Shaping a nanobody against bacterial acylphosphatase

A tyrosine on a helix of bacterial acylphosphatase offers its broad aromatic ring to the nanobody studied here. The site around it includes a neighbouring histidine, a serine one turn away and an adjacent strand. Structures and outcomes alike are computed rather than measured, with each substitution's effect inferred from a predicted interface.

Target sequence: MQIKDNEGGQGGLLKALHIKVAGRVQGVWFRAGTQKAAQDLDLAGWVRNMPDGAVEIHIQGEKTSVDRLLSWCYHGSCGARVDKVDFNETEVDPLLKGFSIRY

Starting nanobody: QVQLVESGGGLVQAGGSLRLSCTASGRTSGILDVAWFRQAPGKERDRVSAINVFFGPTWYHDSVKGRFTISRDNAKNTVYLQMNSLKPEDTAVYYCAAVVLEPGVRTLKYSYWGQGTQVTVSS

A model of the two together, with the target as the first chain:
């Protein structure tokens, strides 16, 4: 997805979210699905499995694209059952490039 | 800040069809997901189907797969539930509910609910 970044005067706002997804979300390709969705939306960040069975995500980029990624998390990958999505705004990390899976 | 109004319920014979409508008003730009729930007397409220504003239909309860179809018309801010091949077990009050992204929200959940519409399926 593309924003109009070749129009420098009125670019989109940058936003960063920390997201926690609970449910049957590990072992169902959730992290890979998150990575693909983030890459398709030109977002930076990372995703990892948590010891409690949840998935943790840091996502940053253009506000509309970040909100779309958040909406994707409510559904998850085909095999997932998402029970709860908690999120909060956080600071953009200017050192992050691309979107990675962390272990 | 979001109001949801259901319509289209009624009395129908087993095997018949009904289409429910859920129209949203107010600050609708933040709606991410709309679902139909139903509650029969003495039972817990169960989700029937859900539709996402970006991805389309995302979920059907096993008891309605192949019989019910959720859809939306964004221009009308309306979500539909087409219910075919109705059974007496489908008798319930049907509720529309929405997940809305708005300032201060930190958890996605169904936070806005309509008042419900009765569906009665007779033998």
């Amino acid at each position: 997805m593309q924003i109009k970044d070749n129009e420098g005067g009125q670019g989109g706002l940058l936003k960063a979210l920390h997201i926690k997804v609970a449910g049957r979300v590990q072992g169902v390709w959730f992290r890979a699905g998150t990575q693909k969705a983030a890459q398709d939306l030109d977002l930076a960040g990372w995703v990892r499995n948590m010891p409690d069975g949840a998935v943790e995500i840091h996502i940053q980029g253009e506000k509309t694209s970040v909100d779309r990624l958040l909406s994707w998390c409510y559904h998850g990958s085909c095999g997932a059952r998402v029970d709860k999505v908690d999120f909060n705004e956080t600071e953009v990390d200017p050192l992050l490039k691309g979107f990675s899976i962390r272990y | 800040q979001v109001q949801l109004v259901e319509s289209g319920g009624g009395l129908v014979q087993a095997g018949g069809s009904l289409r429910l409508s859920c129209t949203a008003s107010g600050r609708t730009s933040g709606i991410l997901d709309v679902a139909w729930f139903r509650q029969a007397p003495g039972k817990e409220r169960d989700r029937v189907s859900a539709i996402n504003v970006f991805f389309g239909p995302t979920w059907y309860h096993d008891s309605v797969k192949g019989r019910f179809t959720i859809s939306r018309d964004n221009a009308k801010n309306t979500v539909y539930l087409q219910m075919n091949s109705l059974k007496p077990e489908d008798t319930a009050v049907y509720y529309c509910a929405a997940v809305v992204l708005e300032p201060g929200v930190r958890t996605l959940k169904y936070s806005y609910w309509g008042q419900g519409t009765q569906v009665t399926v007779s033998s």

Numbering is sequential along each chain, not by an antibody scheme. Initially, the binder's CDR1 and CDR2 loops face target helix residues R68, S71, W72, Y74 and H75, while CDR3 reaches from the helix to the strand at K84 to F87. Every substitution is in the binder and is made on the running best, at first the starting design.

What is the predicted consequence of F55N, in CDR2? Reduced binding. The phenylalanine lies against target W72 and H75, whereas the small, polar asparagine finds no lasting partner. Binder T58 also leaves H75, and although binder D33 gains a hydrogen bond to that histidine, it apparently cannot replace the lost packing.

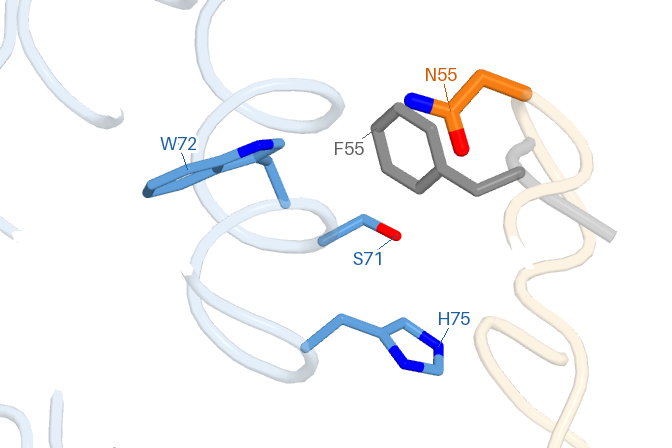
F55N, with the old side chain gray, the new one orange, and target S71, W72 and H75 blue. In every panel, a dashed line is a polar contact in that particular model; some don't hold up in repeat predictions, and the text doesn't count them.

Would D33E/F55L bind any differently from the running best? Yes, more weakly, by prediction. In CDR1, the longer glutamate keeps contact with target Y74 and adds a hydrogen bond to H75. Leucine retains target W72 but loses H75, as does binder T58. Neither substitution is tested alone, so the cost cannot be assigned.

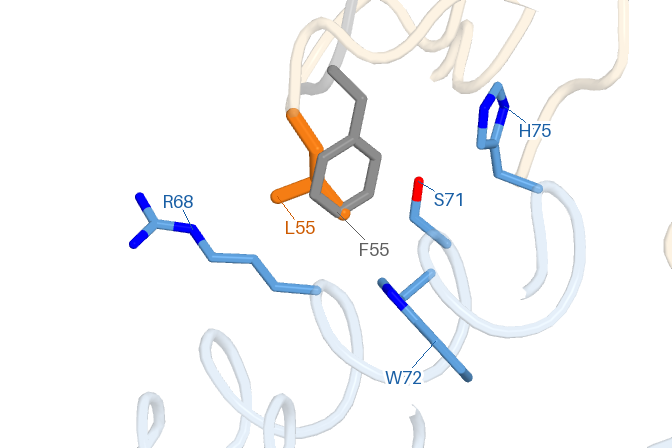
F55L beside target R68, S71, W72 and H75.

In what direction, if any, would D33L move predicted binding? Upward, and this candidate becomes the running best. Aspartate rests on target Y74, while leucine covers H75 as well, though binder F55 gives up that histidine. A nonpolar side chain plausibly suits these rings better than a carboxylate, which is costly to withdraw from water.

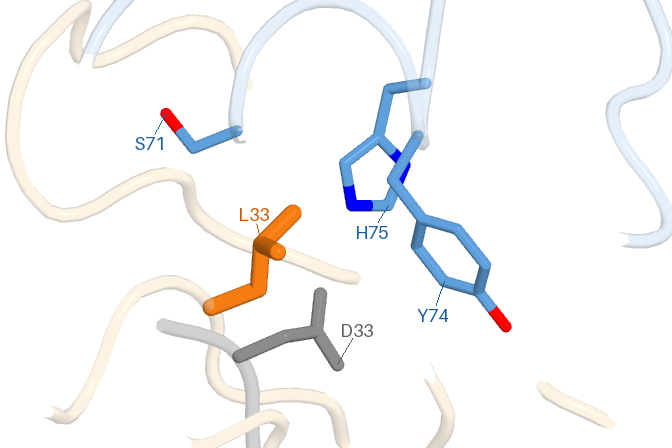
D33L beside target S71, Y74 and H75.

How does N52S/R106K look for binding? Very poor; predicted binding deteriorates sharply. In the running best, N52 of CDR2 hydrogen-bonds to the side chain and backbone of target S71, and R106 of CDR3 pairs backbone to backbone with target F87. Although polarity and charge are conserved, the candidate cannot be placed reliably, and either substitution could be responsible.

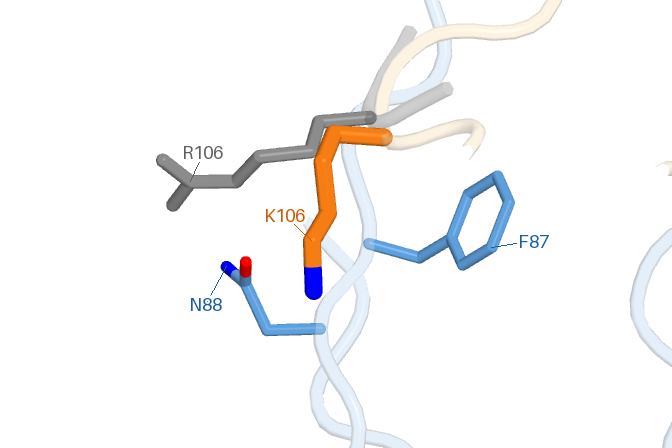
R106K near target F87 and N88.

Compared with the running best, does N52L improve binding? No, computed binding declines steeply. Leucine is close to asparagine in size but cannot supply its side-chain hydrogen bonds to target S71, and no dependable binding arrangement emerges. This spot appears to need polar chemistry.

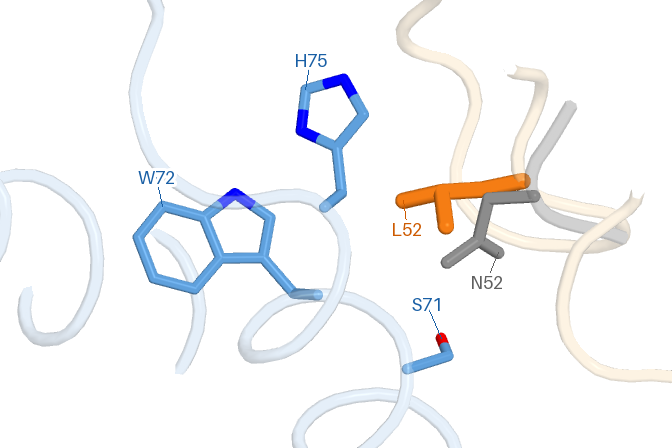
N52L with target S71, W72 and H75.

Would N52D outcompete the running best for the target? No, it is predicted to lose by a wide margin. Aspartate keeps a hydrogen bond to target S71 and forms a salt bridge with R68, but loses the bond to the S71 backbone. The nanobody shifts, its W59 meeting target H75 and its F55 leaving W72. The likely missing piece is asparagine's amide donor, which leucine also lacks.

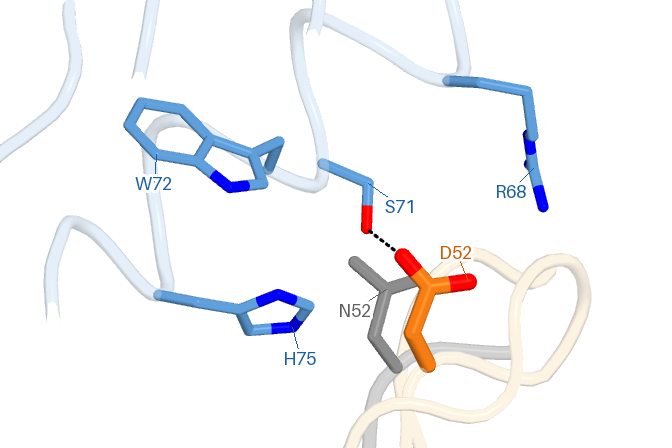
N52D among target R68, S71, W72 and H75.

What does L33N mean for binding? Reduced binding is predicted. Where leucine sits against target Y74 and H75, asparagine only grazes them, although binder N52 gains contact with H75. Since asparagine is neutral, leucine's advantage probably involves nonpolar packing as well as the absence of charge.

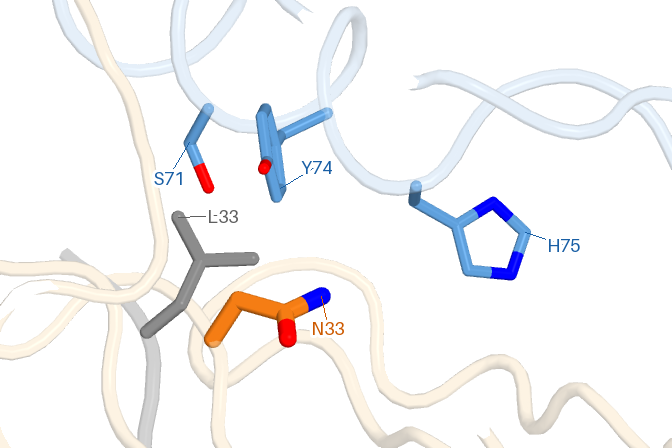
L33N facing target S71, Y74 and H75.

Would L32F, in CDR1, change how the nanobody binds? Yes, it is expected to bind far more weakly. Leucine lies against target S71, and with phenylalanine the placement of the binder becomes uncertain. A rigid ring may fit badly so near the helix, though there are no trustworthy contacts to confirm it.

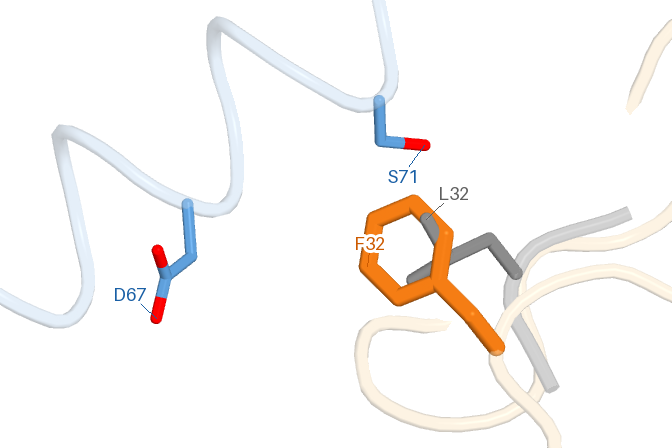
L32F near target D67 and S71.

Which way, if any, would R106I move binding? Far downward, in the prediction, with no reliable pose. Arginine's hydrogen bond to target F87 uses backbone atoms that isoleucine also has, so that contact does not explain the result.

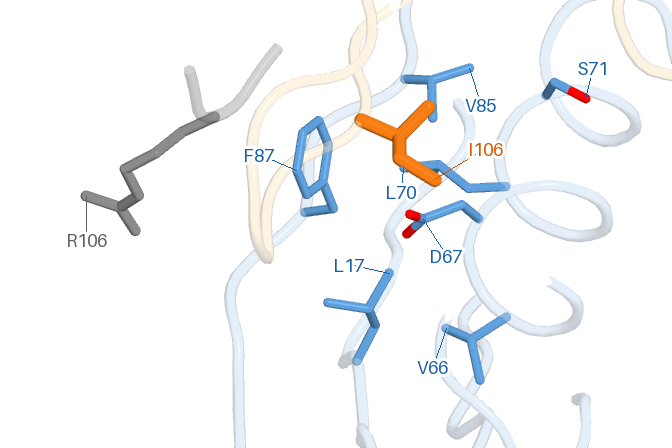
R106I laid onto the earlier design's pose, with target L17, V66, D67, L70, S71, V85 and F87.

How does L33A look for binding? Very poor; modelled binding falls greatly. Alanine loses target Y74 and scarcely reaches H75, while binder F54 picks up contact with target S71. Being nonpolar seems insufficient here without the bulk to reach the rings.

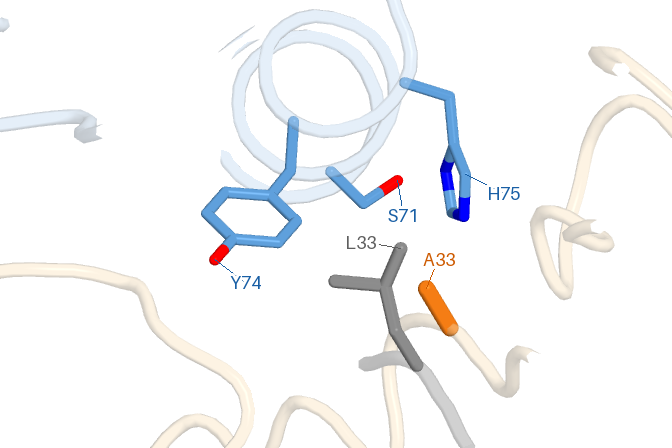
L33A with target S71, Y74 and H75.

Does F54H, in CDR2, improve on the running best? No, predicted binding declines sharply. Phenylalanine leans on target R68, whose long side chain and flat charged tip can both partner a ring. Histidine is aromatic too, but smaller and more polar, which may be why no convincing complex is found.

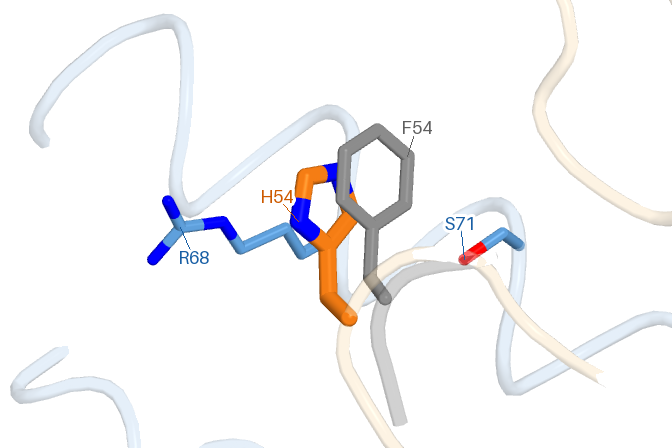
F54H beside target R68 and S71.

Would F54S win the target from the running best? No, it is expected to lose heavily. Serine removes the ring that meets target R68, and the binder's position is again unresolved. This fits a need for a broad nonpolar face.

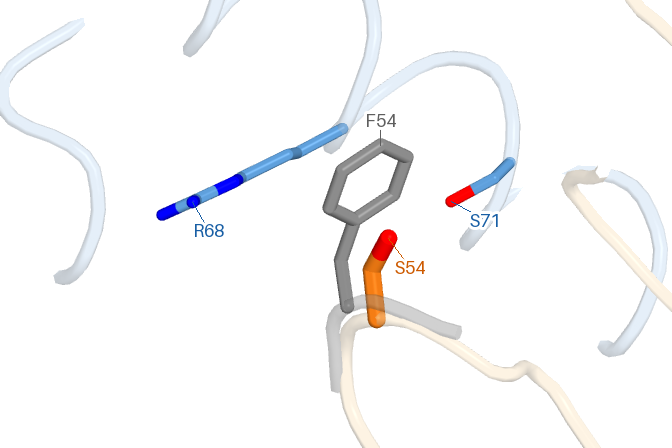
F54S beside target R68 and S71.

What is the binding consequence of L33I? Greatly enhanced binding is predicted, making this the running best. Isoleucine touches target Y74 and H75 just as leucine does, and binder T58 gains a hydrogen bond to H75. Branching nearer the backbone may seat the loops better, but the contacts only partly explain so large a gain.

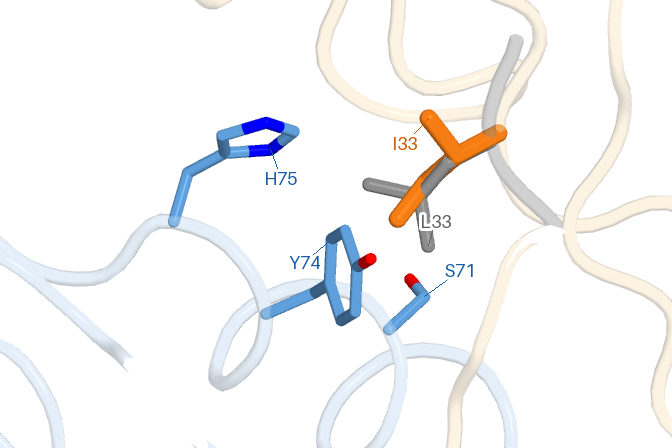
L33I facing target S71, Y74 and H75.

Would F54I bind any differently from the running best? Yes, far more weakly, as modelled. Phenylalanine now contacts target L41 as well as R68, while isoleucine yields no credible placement. Taken with histidine and serine, this suggests that the flat phenyl shape matters along with hydrophobicity.

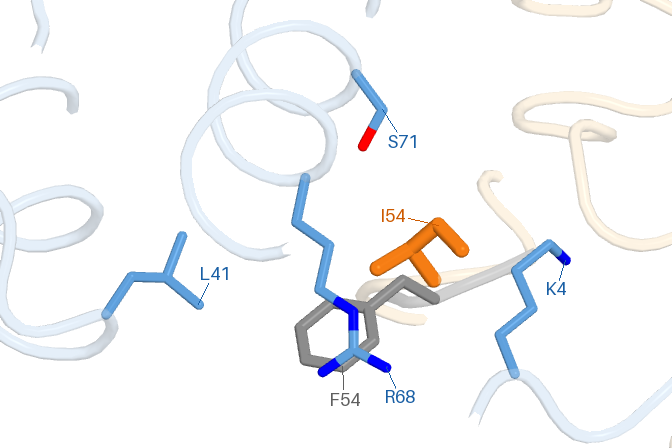
F54I with target K4, L41, R68 and S71.

In what direction would L108V, in CDR3, move binding? Steeply downward, by prediction. Leucine nestles among target L70, Y74, V85 and F87, bridging helix and strand, while its backbone hydrogen-bonds to that of V85. With valine the pose is in doubt, perhaps because the shorter side chain cannot fill this hydrophobic space.

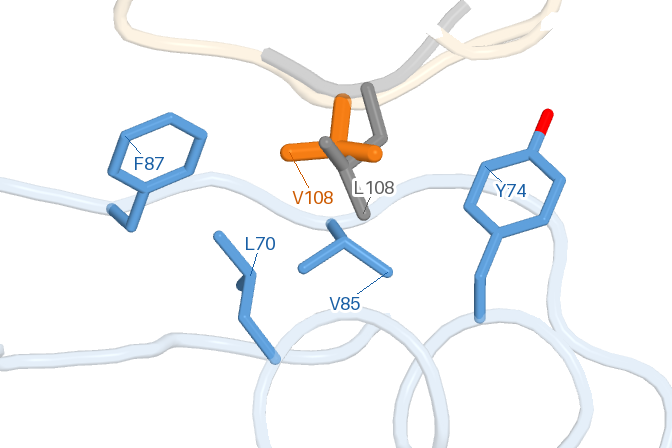
L108V among target L70, Y74, V85 and F87.

How does L32Y/F54W look for binding? Very poor; computed binding drops a long way. Tyrosine keeps leucine's contact with target S71 and adds hydrogen bonds to the backbone of D67 and S71. Tryptophan, however, abandons target L41 and R68 and merely brushes D67. Binder N52 loses its bond to the S71 backbone, and binder T58 and framework R47 lose theirs to target H75. The larger rings may disturb the fit, but their effects cannot be separated.

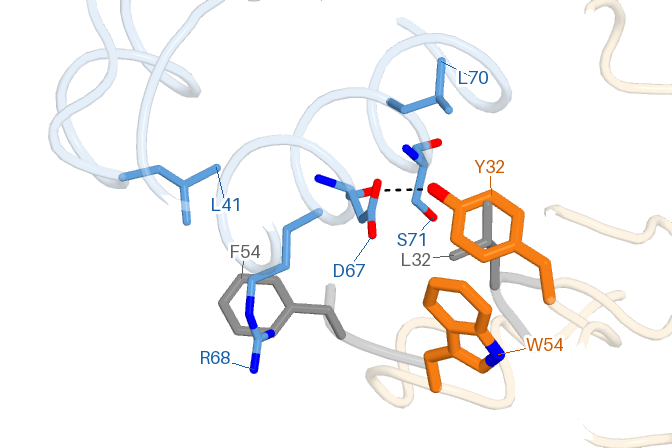
L32Y/F54W with target L41, D67, R68, L70 and S71.

Compared with the running best, does T58Y/Y110V improve binding? Yes, predicted binding improves, and both substitutions are kept. In CDR2, tyrosine lies against target H75 without threonine's hydrogen bond. In CDR3, valine hardly reaches target Y74, which the old tyrosine rests on. Binder N52 gains packing and a hydrogen bond with H75, while binder I33 and R47 lose their contacts with it. The rearrangement around the histidine may be favourable, but neither substitution can be credited alone.

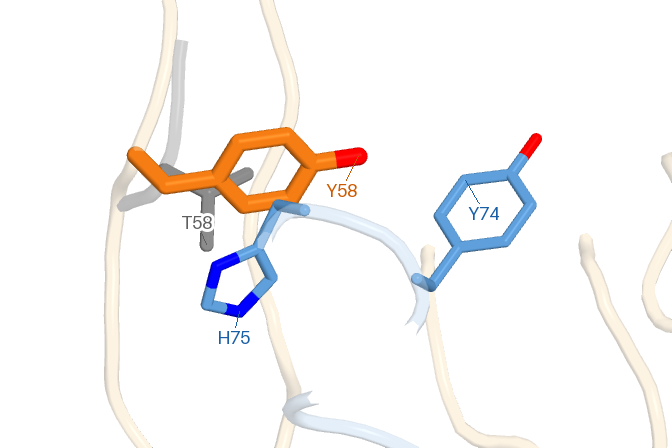
T58Y beside target Y74 and H75.

The best design overall carries D33I/T58Y/Y110V. Its interface is confidently modelled, and it is predicted to bind far better than the start.

Final nanobody: QVQLVESGGGLVQAGGSLRLSCTASGRTSGILIVAWFRQAPGKERDRVSAINVFFGPYWYHDSVKGRFTISRDNAKNTVYLQMNSLKPEDTAVYYCAAVVLEPGVRTLKVSYWGQGTQVTVSS

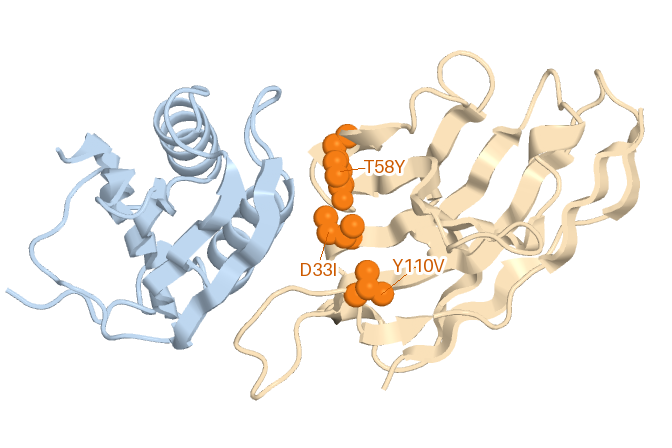
The final complex, with the target pale blue, the binder pale orange and the side chains of D33I/T58Y/Y110V as orange spheres.

Along the target's helix, the predictions favor a substantial aliphatic side chain at binder position 33 against target Y74, with isoleucine the best tried. They favor asparagine at 52 for hydrogen bonding to target S71, leucine at 32 beside that serine, and phenylalanines at 54 and 55 over target R68 and W72. Tyrosine at 58, against target H75, is supported only together with valine at 110.

Toward the strand, they favor leucine at binder position 108 and arginine at 106, whose backbones pair with target V85 and F87. Binder V99, L101, V105 and T107 also make contacts but remain untested. The substitutions to avoid, on these predictions, are small or polar residues at 33, loss of the amide at 52, rings at 32, replacement of either phenylalanine, and shortening at 108. An added hydrogen bond or salt bridge is not expected to help when it costs the surrounding fit.